The binder covered a largely helical face of the phosphocarrier protein HPr, along with the neighbouring strand and loops. The design was an antibody Fv, and much of the surface beneath it was nonpolar.

Target sequence: MLRAALLTIQTAQNIVIVQEVVVKNQAGLHTRPAAAVVKLASRFKSDFFIEMQGVVINAKSIIGVMSLAAPKGTKLTLKLDGEDADEAARQLVEFFEQGFGEQ

Starting design: VH: EVQLVQSGAEVKKPGESLKISCKGSGYSLEDQLIGWVRQMPGKGLEWMGIILPDYDLTRYSPSFQGQVTISADKSISTAYLQWSSLKASDTAMYYCARVVFTWDLNISHFYWGQGTLVTVSS VL: QSVLTQPPSVSGAPGQRVTISCTGSSSNIRRPRYVHWYQQLPGTAPKLLIYGNDKRHSGVPDRFSGSKSGTSASLAITGLQSEDEADYYCQSLPHIIEEIVFGGGTKLTVL

Backbone model:
């Protein structure tokens, strides 16, 4: 199960980050922000998963992210696992916190 | 009304390359997922992969990853499926389909092109 | 890998009711959220019949109906007609794999 805060569960090569975010834009996690999330996540080597209400999806997959269809106000748990997980989490959390650049 | 029109049937030899097309008409491919499906002679439907053309994002079935290339040219509302080197086992009917997600269903729908028959034989 | 299991064939006489099942894999995989059904008449492309478990696509006669319970879905055809002779496929998006999955297909024969 994912835990909050930065934890080193394995060797120094792998970092596991668990962060909660809330969908803040009016239109929610529709096609444009879903595609942007996938593109941003794909810049990193870390595995990326999102949990919503007990459902876990691969967030490097456009099918996965779009299947969430998360409206404004939805709480999501981001899980990053890999050597660049801390930087990936920082950028992805920031993107969610800014409402994907939308109102 | 949505229509997907595919390129015509192809007869090829093993080792040849091929690119087949799927053109949307009556609307743009904006924010649309286009999927490709293989049906081997006498067999069922096999999902090959999808593309979101506006963002050039693809997702392949594991069985087809590295075997085909899915691409699109959004300026002409066209998606493509291509092989660099065809095999006899690529003989099949190939369909494109519009894949739809909705919040209340969170599930794909398919609106289908007419199919492109590809025959690969010596 | 996630699989949607359908019977290979079903048959019925004209006017009868037939059902076609579609069962998802349950071991360590979440059940499909929604199931869609496609009809493929001989020599033609598939067409959408039922979406979201039980909603008929535009133009589909009401003798076609769908339902889902747990990891199993069913397509029912009442008042069976010769033109219903076709292959029928279920389709879903299982959560864990994040891939589009078709059932193996069911050939319906009208006797």
């Amino acid at each position: 199960m994912l835990r909050a805060a930065l934890l080193t569960i394995q060797t120094a090569q792998n970092i596991v980050i668990v962060q909660e975010v809330v969908v803040k834009n009016q239109a929610g996690l529709h096609t444009r922000p879903a595609a942007a999330v996938v593109k941003l996540a794909s810049r990193f080597k870390s595995d990326f998963f999102i949990e919503m209400q007990g459902v876990v999806i691969n967030a490097k997959s456009i099918i996965g992210v779009m299947s969430l269809a998360a409206p404004k106000g939805t709480k999501l748990t981001l899980k990053l696992d890999g050597e660049d997980a801390d930087e990936a989490a920082r950028q992805l959390v920031e993107f969610f916190e800014q409402g994907f650049g939308e109102q | 009304e949505v229509q997907l029109v595919q390129s015509g049937a192809e007869v090829k030899k093993p080792g040849e390359s091929l690119k087949i097309s799927c053109k949307g008409s009556g609307y743009s491919l904006e924010d649309q997922l286009i999927g490709w499906v293989r049906q081997m002679p006498g067999k069922g439907l096999e999902w090959m992969g999808i593309i979101l053309p506006d963002y050039d994002l693809t997702r392949y079935s594991p069985s087809f990853q590295g075997q085909v290339t899915i691409s699109a040219d959004k300026s002409i509302s066209t998606a493509y499926l291509q092989w660099s080197s065809l095999k006899a086992s690529d003989t099949a009917m190939y369909y494109c389909a519009r894949v739809v997600f909705t919040w209340d269903l969170n599930i794909s729908h398919f609106y289908w092109g007419q199919g492109t028959l590809v025959t690969v034989s010596s | 890998q996630s699989v949607l299991t359908q019977p290979p064939s079903v048959s019925g006489a004209p006017g009868q009711r037939v059902t076609i099942s579609c069962t998802g894999s349950s071991s360590n995989i979440r059940r499909p959220r929604y199931v869609h059904w496609y009809q493929q008449l001989p020599g033609t492309a598939p067409k959408l019949l039922i979406y979201g478990n039980d909603k008929r696509h535009s133009g589909v006669p009401d003798r076609f109906s769908g339902s889902k319970s747990g990891t199993s879905a069913s397509l029912a055809i009442t008042g069976l007609q010769s033109e219903d002779e076709a292959d029928y496929y279920c389709q879903s998006l299982p959560h864990i794999i994040e891939e589009i999955v078709f059932g193996g297909g069911t050939k319906l024969t009208v006797l």

Every structure and binding verdict here came from computation rather than experiment. H: and L: mark the binder's heavy and light chains, and unprefixed residues belong to HPr. Numbering runs sequentially along each chain, not by an antibody scheme. Each mutant was built on the best design so far, called the template.

The first mutant had valine in place of L:Leu93, a CDR-L3 residue resting against Ile63. Its predicted affinity for HPr was similar to the template's, and the edit was not kept. Valine still reached Ile63, so the shorter hydrophobic side chain apparently sufficed.

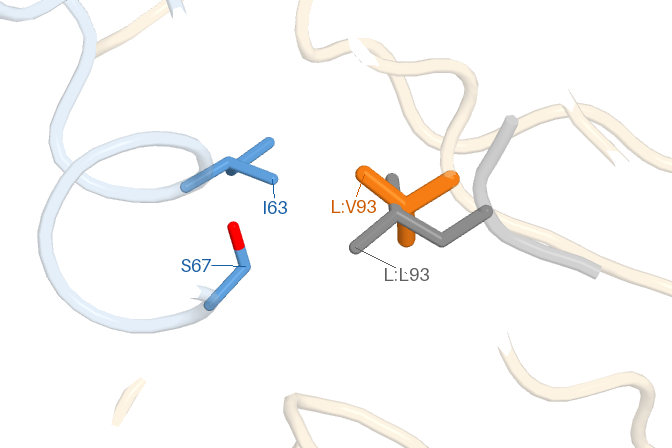
Valine in place of L:Leu93, with the old side chain gray, the new one orange, and target residues Ile63 and Ser67 blue. The close-ups each come from a single predicted structure, whose polar contacts are dashed; the text counts only contacts that most of the models share.

Next came asparagine in place of H:Tyr55, threonine in place of H:Arg59 and arginine in place of L:Glu98. The tyrosine had touched Arg32 and Ala35 and made a backbone hydrogen bond with Lys39. H:Arg59 had met Ser61 and Ile63, and the glutamate Ile57, Asn58 and Gly64. Together the edits were predicted to reduce affinity sharply. No reliable binding pose emerged, and the loss could not be assigned to any one edit.

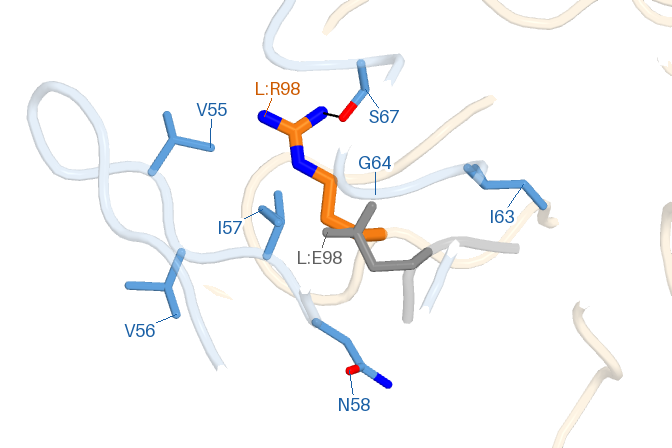
Arginine in place of L:Glu98, with Ile57, Asn58 and Gly64.

Lysine in place of H:Ile50 changed a CDR-H2 residue that lay against Ile63. The computed comparison favored the template by a wide margin. The mutant could not be placed confidently on HPr, plausibly because burying a charge beside an isoleucine is costly.

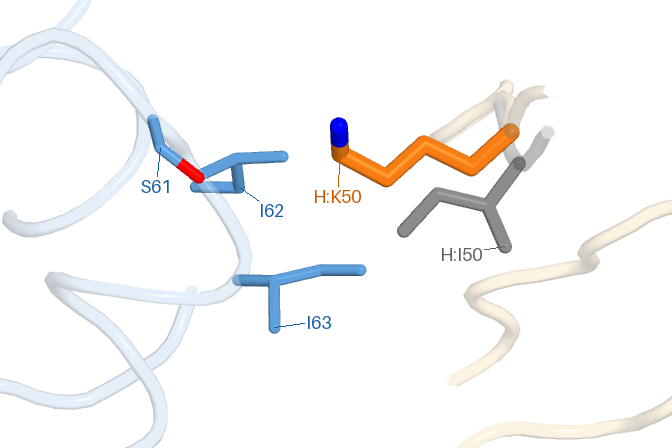
Lysine in place of H:Ile50, with Ser61, Ile62 and Ile63.

Glutamine in place of L:Arg33 altered a CDR-L1 residue that only grazed Ser67. It had essentially no effect on modelled binding, and the template stayed. Glutamine made no consistent contact, suggesting that the arginine's light touch had mattered little.

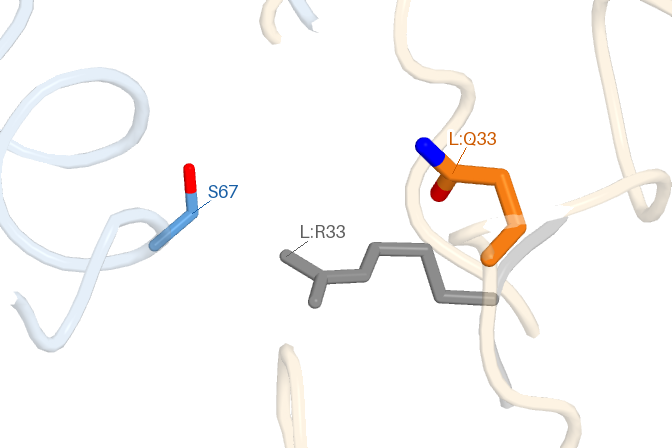
Glutamine in place of L:Arg33, with Ser67.

Another mutant combined alanine in place of H:Tyr55, tyrosine in place of H:Phe101 and tryptophan in place of L:Leu93. H:Tyr55 had lain along the Arg32 helix, the CDR-H3 phenylalanine against Met66 and Ser67, and the leucine against Ile63. Predicted affinity was far lower, with no dependable pose. Lost aromatic packing or crowding by the larger residues could have been responsible.

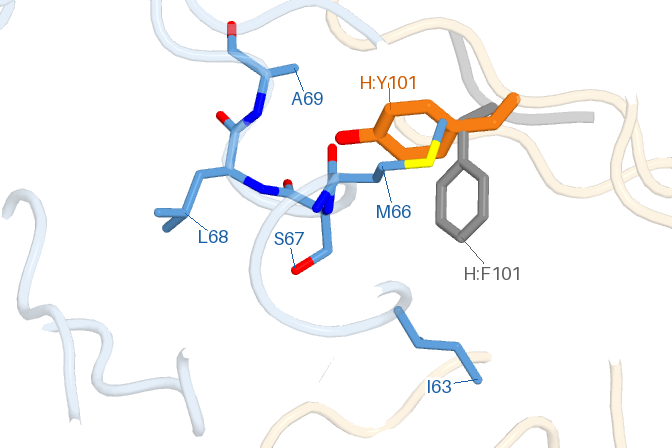
Tyrosine in place of H:Phe101, overlaid on the template's pose, with Met66 and Ser67.

Asparagine in place of H:Leu52 changed a CDR-H2 contact with Thr31 and Ile62. Compared with the template, this was expected to cut affinity greatly. The binding arrangement became uncertain. Asparagine is close to leucine in size but polar, so the site probably depended on hydrophobic packing.

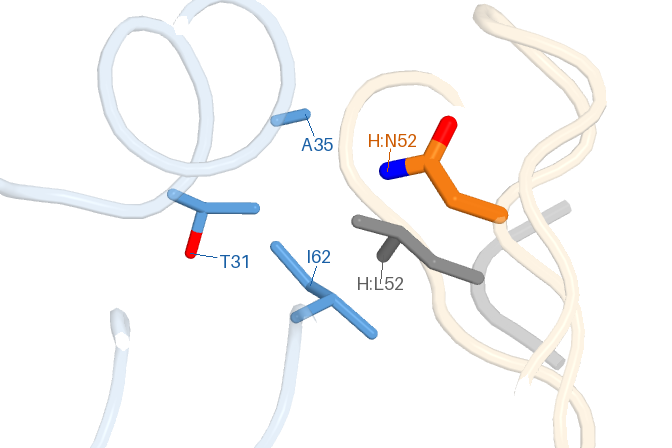
Asparagine in place of H:Leu52, with Thr31, Ala35 and Ile62.

Then came serine in place of H:Asp31, tryptophan in place of H:Leu52 and aspartate in place of H:Leu57. H:Asp31 had touched Thr31 from CDR-H1, and H:Leu52 both Thr31 and Ile62, while H:Leu57 had nestled among Ala35, Val38, Lys39 and Ile62. The predicted advantage went heavily to the template. No trustworthy pose was found. Tryptophan's bulk or aspartate's charge may have disrupted the CDR-H2 packing, though neither was tested alone.

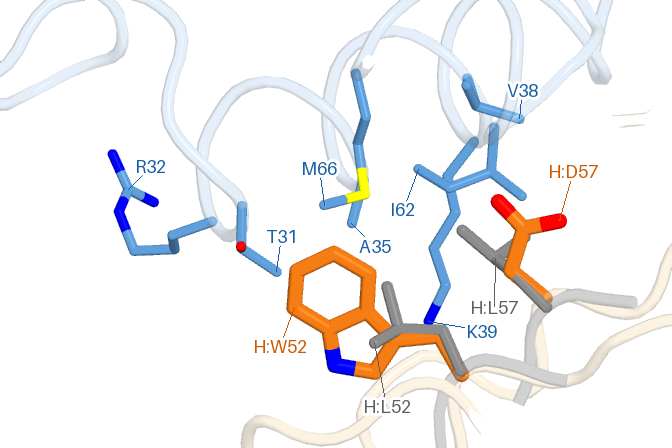
Aspartate in place of H:Leu57 and tryptophan in place of H:Leu52, overlaid on the template's pose, with Thr31, Ala35, Val38, Lys39 and Ile62.

The following mutant carried methionine in place of H:Leu33, tryptophan in place of H:Leu57 and methionine in place of H:Trp103. These residues had respectively contacted Met66, the patch around Val38, and Ala69 and Pro71. The combination severely weakened computed binding and left the pose unresolved. Tryptophan may have been too large for the Val38 patch, but either methionine could have contributed.

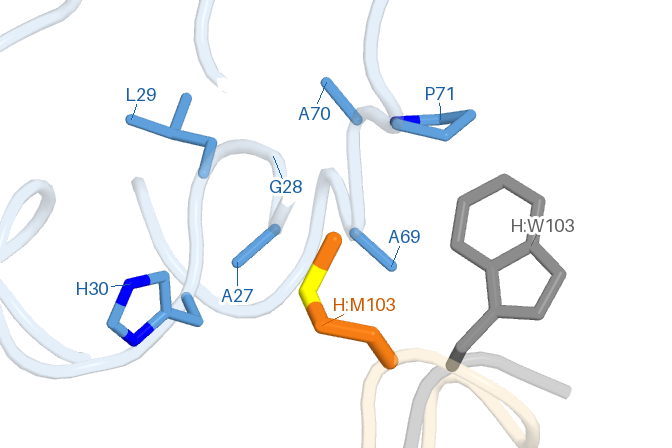
Methionine in place of H:Trp103, with Ala27, Ala69 and Pro71.

Aspartate in place of both H:Tyr55 and H:Phe101 was combined with histidine in place of L:Arg30. The rings had covered Arg32, Ala35, Met66 and Ser67, whereas the arginine merely brushed Gly54. Modelled affinity was far below the template's. No convincing complex formed, perhaps because short, charged groups could not replace two broad packing surfaces.

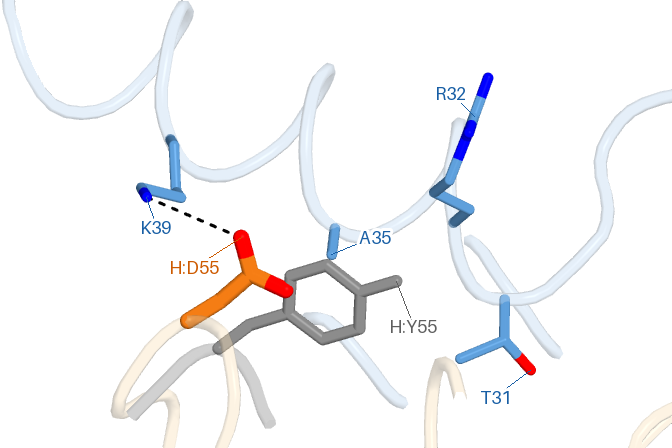
Aspartate in place of H:Tyr55, with Arg32, Ala35 and Lys39.

Arginine in place of H:Trp103 changed the CDR-H3 residue lying on Ala69 and Pro71. It was predicted to enhance affinity, and this mutant became the template. Arginine traded that packing for a hydrogen bond to the backbone of Ala27. A long, flexible donor probably suited these target loops better than a rigid ring.

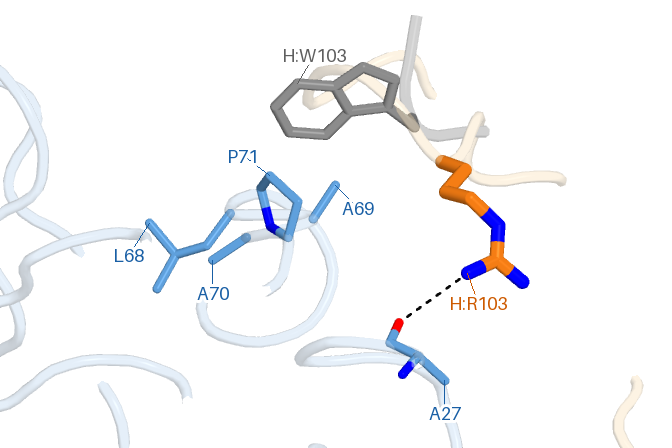
Arginine in place of H:Trp103, with Ala27, Ala69 and Pro71.

Onto that template went phenylalanine in place of H:Leu33, isoleucine in place of H:Leu57 and valine in place of L:Leu93. The first leucine had touched Met66 and the second the Val38 patch, while the third now met both Ile63 and Ser67. The predicted advantage went to the mutant, and all three edits were carried forward.

Phenylalanine reached Thr31 and Ile62 as well as Met66, isoleucine kept its predecessor's partners, and valine only skimmed Ile63. Elsewhere, H:Arg59 gained a hydrogen bond to Ser61, while H:Trp47 lost contact with Ile63 and H:Phe101 with Ser67. The ring's wider coverage was a plausible source of the gain, but no mutant isolated it.

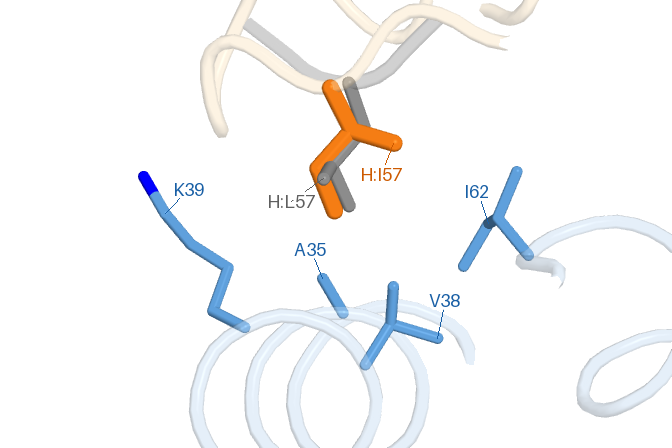
Isoleucine in place of H:Leu57, with Ala35, Val38, Lys39 and Ile62.

Arginine in place of L:Glu99 reversed the charge of a CDR-L3 residue in marginal contact with Ile63. This greatly weakened predicted binding. Arginine found no lasting partner on HPr, and H:Trp47 regained its contact with Ile63. Those contacts did not explain so large a loss.

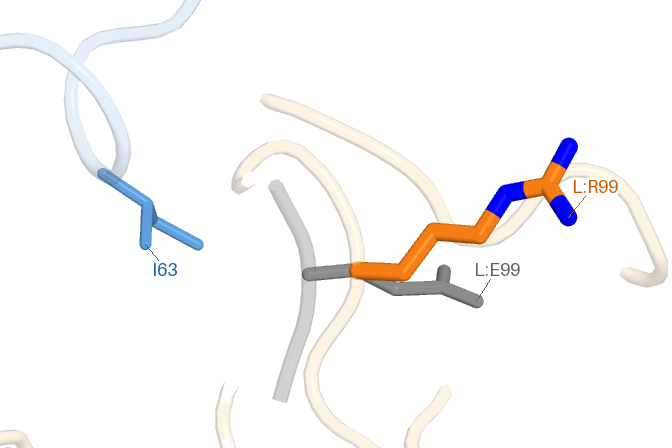
Arginine in place of L:Glu99, with Ile63.

Leucine in place of L:Ile100 altered the next residue along, which had no persistent target contact. Expected affinity was similar, so the template was retained. Leucine did reach Ile63, but an extra contact on this already covered residue seemingly added little.

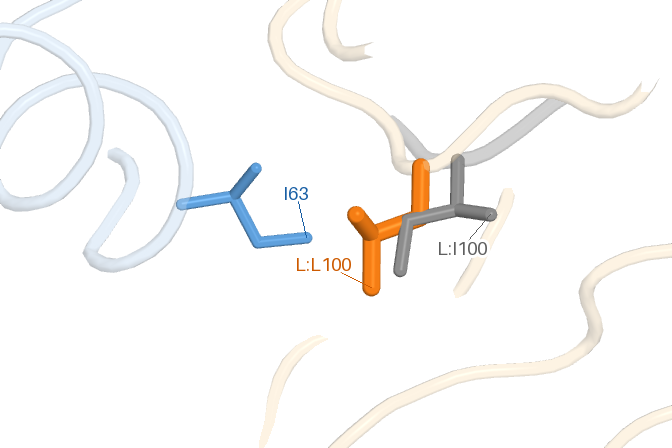
Leucine in place of L:Ile100, with Ile63.

A light-chain mutant had arginine in place of L:Pro32, isoleucine in place of L:His95 and serine in place of L:Glu98. Proline and histidine had both leaned on Val55. The glutamate had touched Ile57 and Gly64, with a backbone hydrogen bond to Ser61. The set was predicted to reduce affinity steeply and gave no reliable pose. It may have loosened the light chain's hold on the target strand.

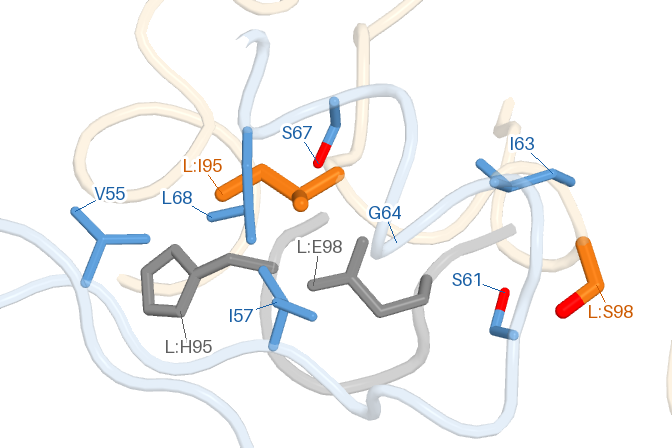
Serine in place of L:Glu98 and isoleucine in place of L:His95, overlaid on the template's pose, with Val55, Ile57, Ser61 and Gly64.

Aspartate in place of H:Tyr55 then appeared with leucine in place of H:Arg103 and phenylalanine in place of L:Glu98. The old residues had engaged, respectively, the Arg32 helix, the Ala27 backbone, and Ile57, Ser61 and Gly64. The template came out far ahead in computed binding, and the mutant's placement was uncertain. Leucine's side chain cannot donate a hydrogen bond to Ala27, though the other edits may have mattered as much.

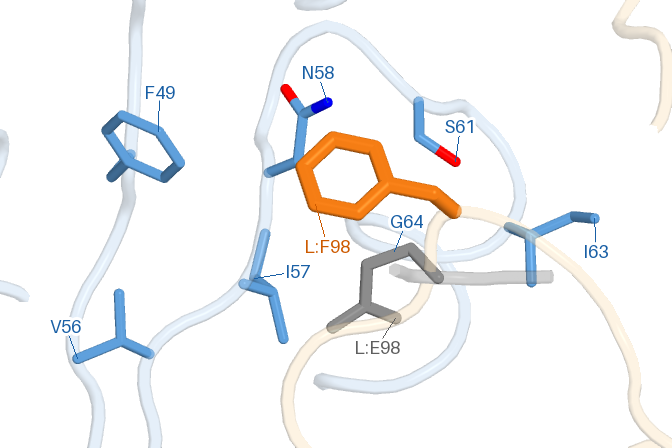
Phenylalanine in place of L:Glu98, overlaid on the template's pose, with Ile57, Ser61 and Gly64.

The best design overall carried H:Phe33, H:Ile57, H:Arg103 and L:Val93. It was predicted to bind far better than the starting design, with moderate confidence in its modelled interface.

Final design: VH: EVQLVQSGAEVKKPGESLKISCKGSGYSLEDQFIGWVRQMPGKGLEWMGIILPDYDITRYSPSFQGQVTISADKSISTAYLQWSSLKASDTAMYYCARVVFTRDLNISHFYWGQGTLVTVSS VL: QSVLTQPPSVSGAPGQRVTISCTGSSSNIRRPRYVHWYQQLPGTAPKLLIYGNDKRHSGVPDRFSGSKSGTSASLAITGLQSEDEADYYCQSVPHIIEEIVFGGGTKLTVL

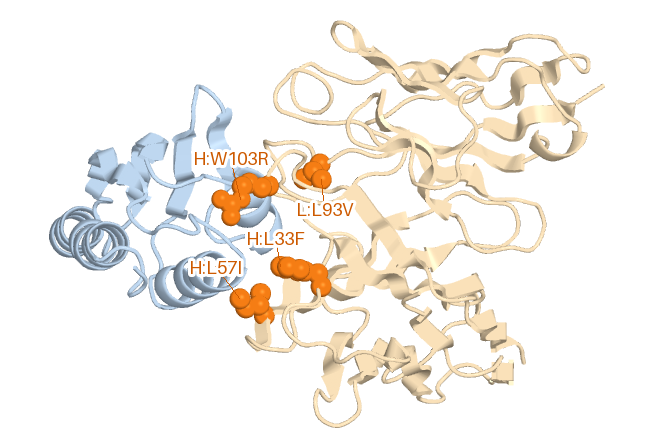
The final complex, with HPr pale blue, the binder pale orange and the side chains that differ from the start as orange spheres.

The predictions favored a hydrophobic heavy-chain core over the HPr helices. It placed aliphatic H:Ile50, H:Leu52 and H:Ile57 against Ile63, Ile62 and Val38, aromatic H:Phe33 and H:Phe101 against Met66, and H:Tyr55 along Arg32 and Ala35. Around it, polar H:Arg103, H:Arg59 and H:Asn106 hydrogen-bonded to Ala27, Ser61 and Ser67, with H:Arg103 the only gain shown by a single edit. L:Pro32, L:His95 and L:Glu98 covered the strand, while modest changes at L:33, L:93 and L:100 were tolerated.

The predictions argued against lysine at H:50, asparagine at H:52 and charge reversal at L:Glu99. They also disfavored replacing H:Tyr55, H:Phe101 or L:Glu98 and putting charge or bulk at H:57, although that evidence came only from combined edits.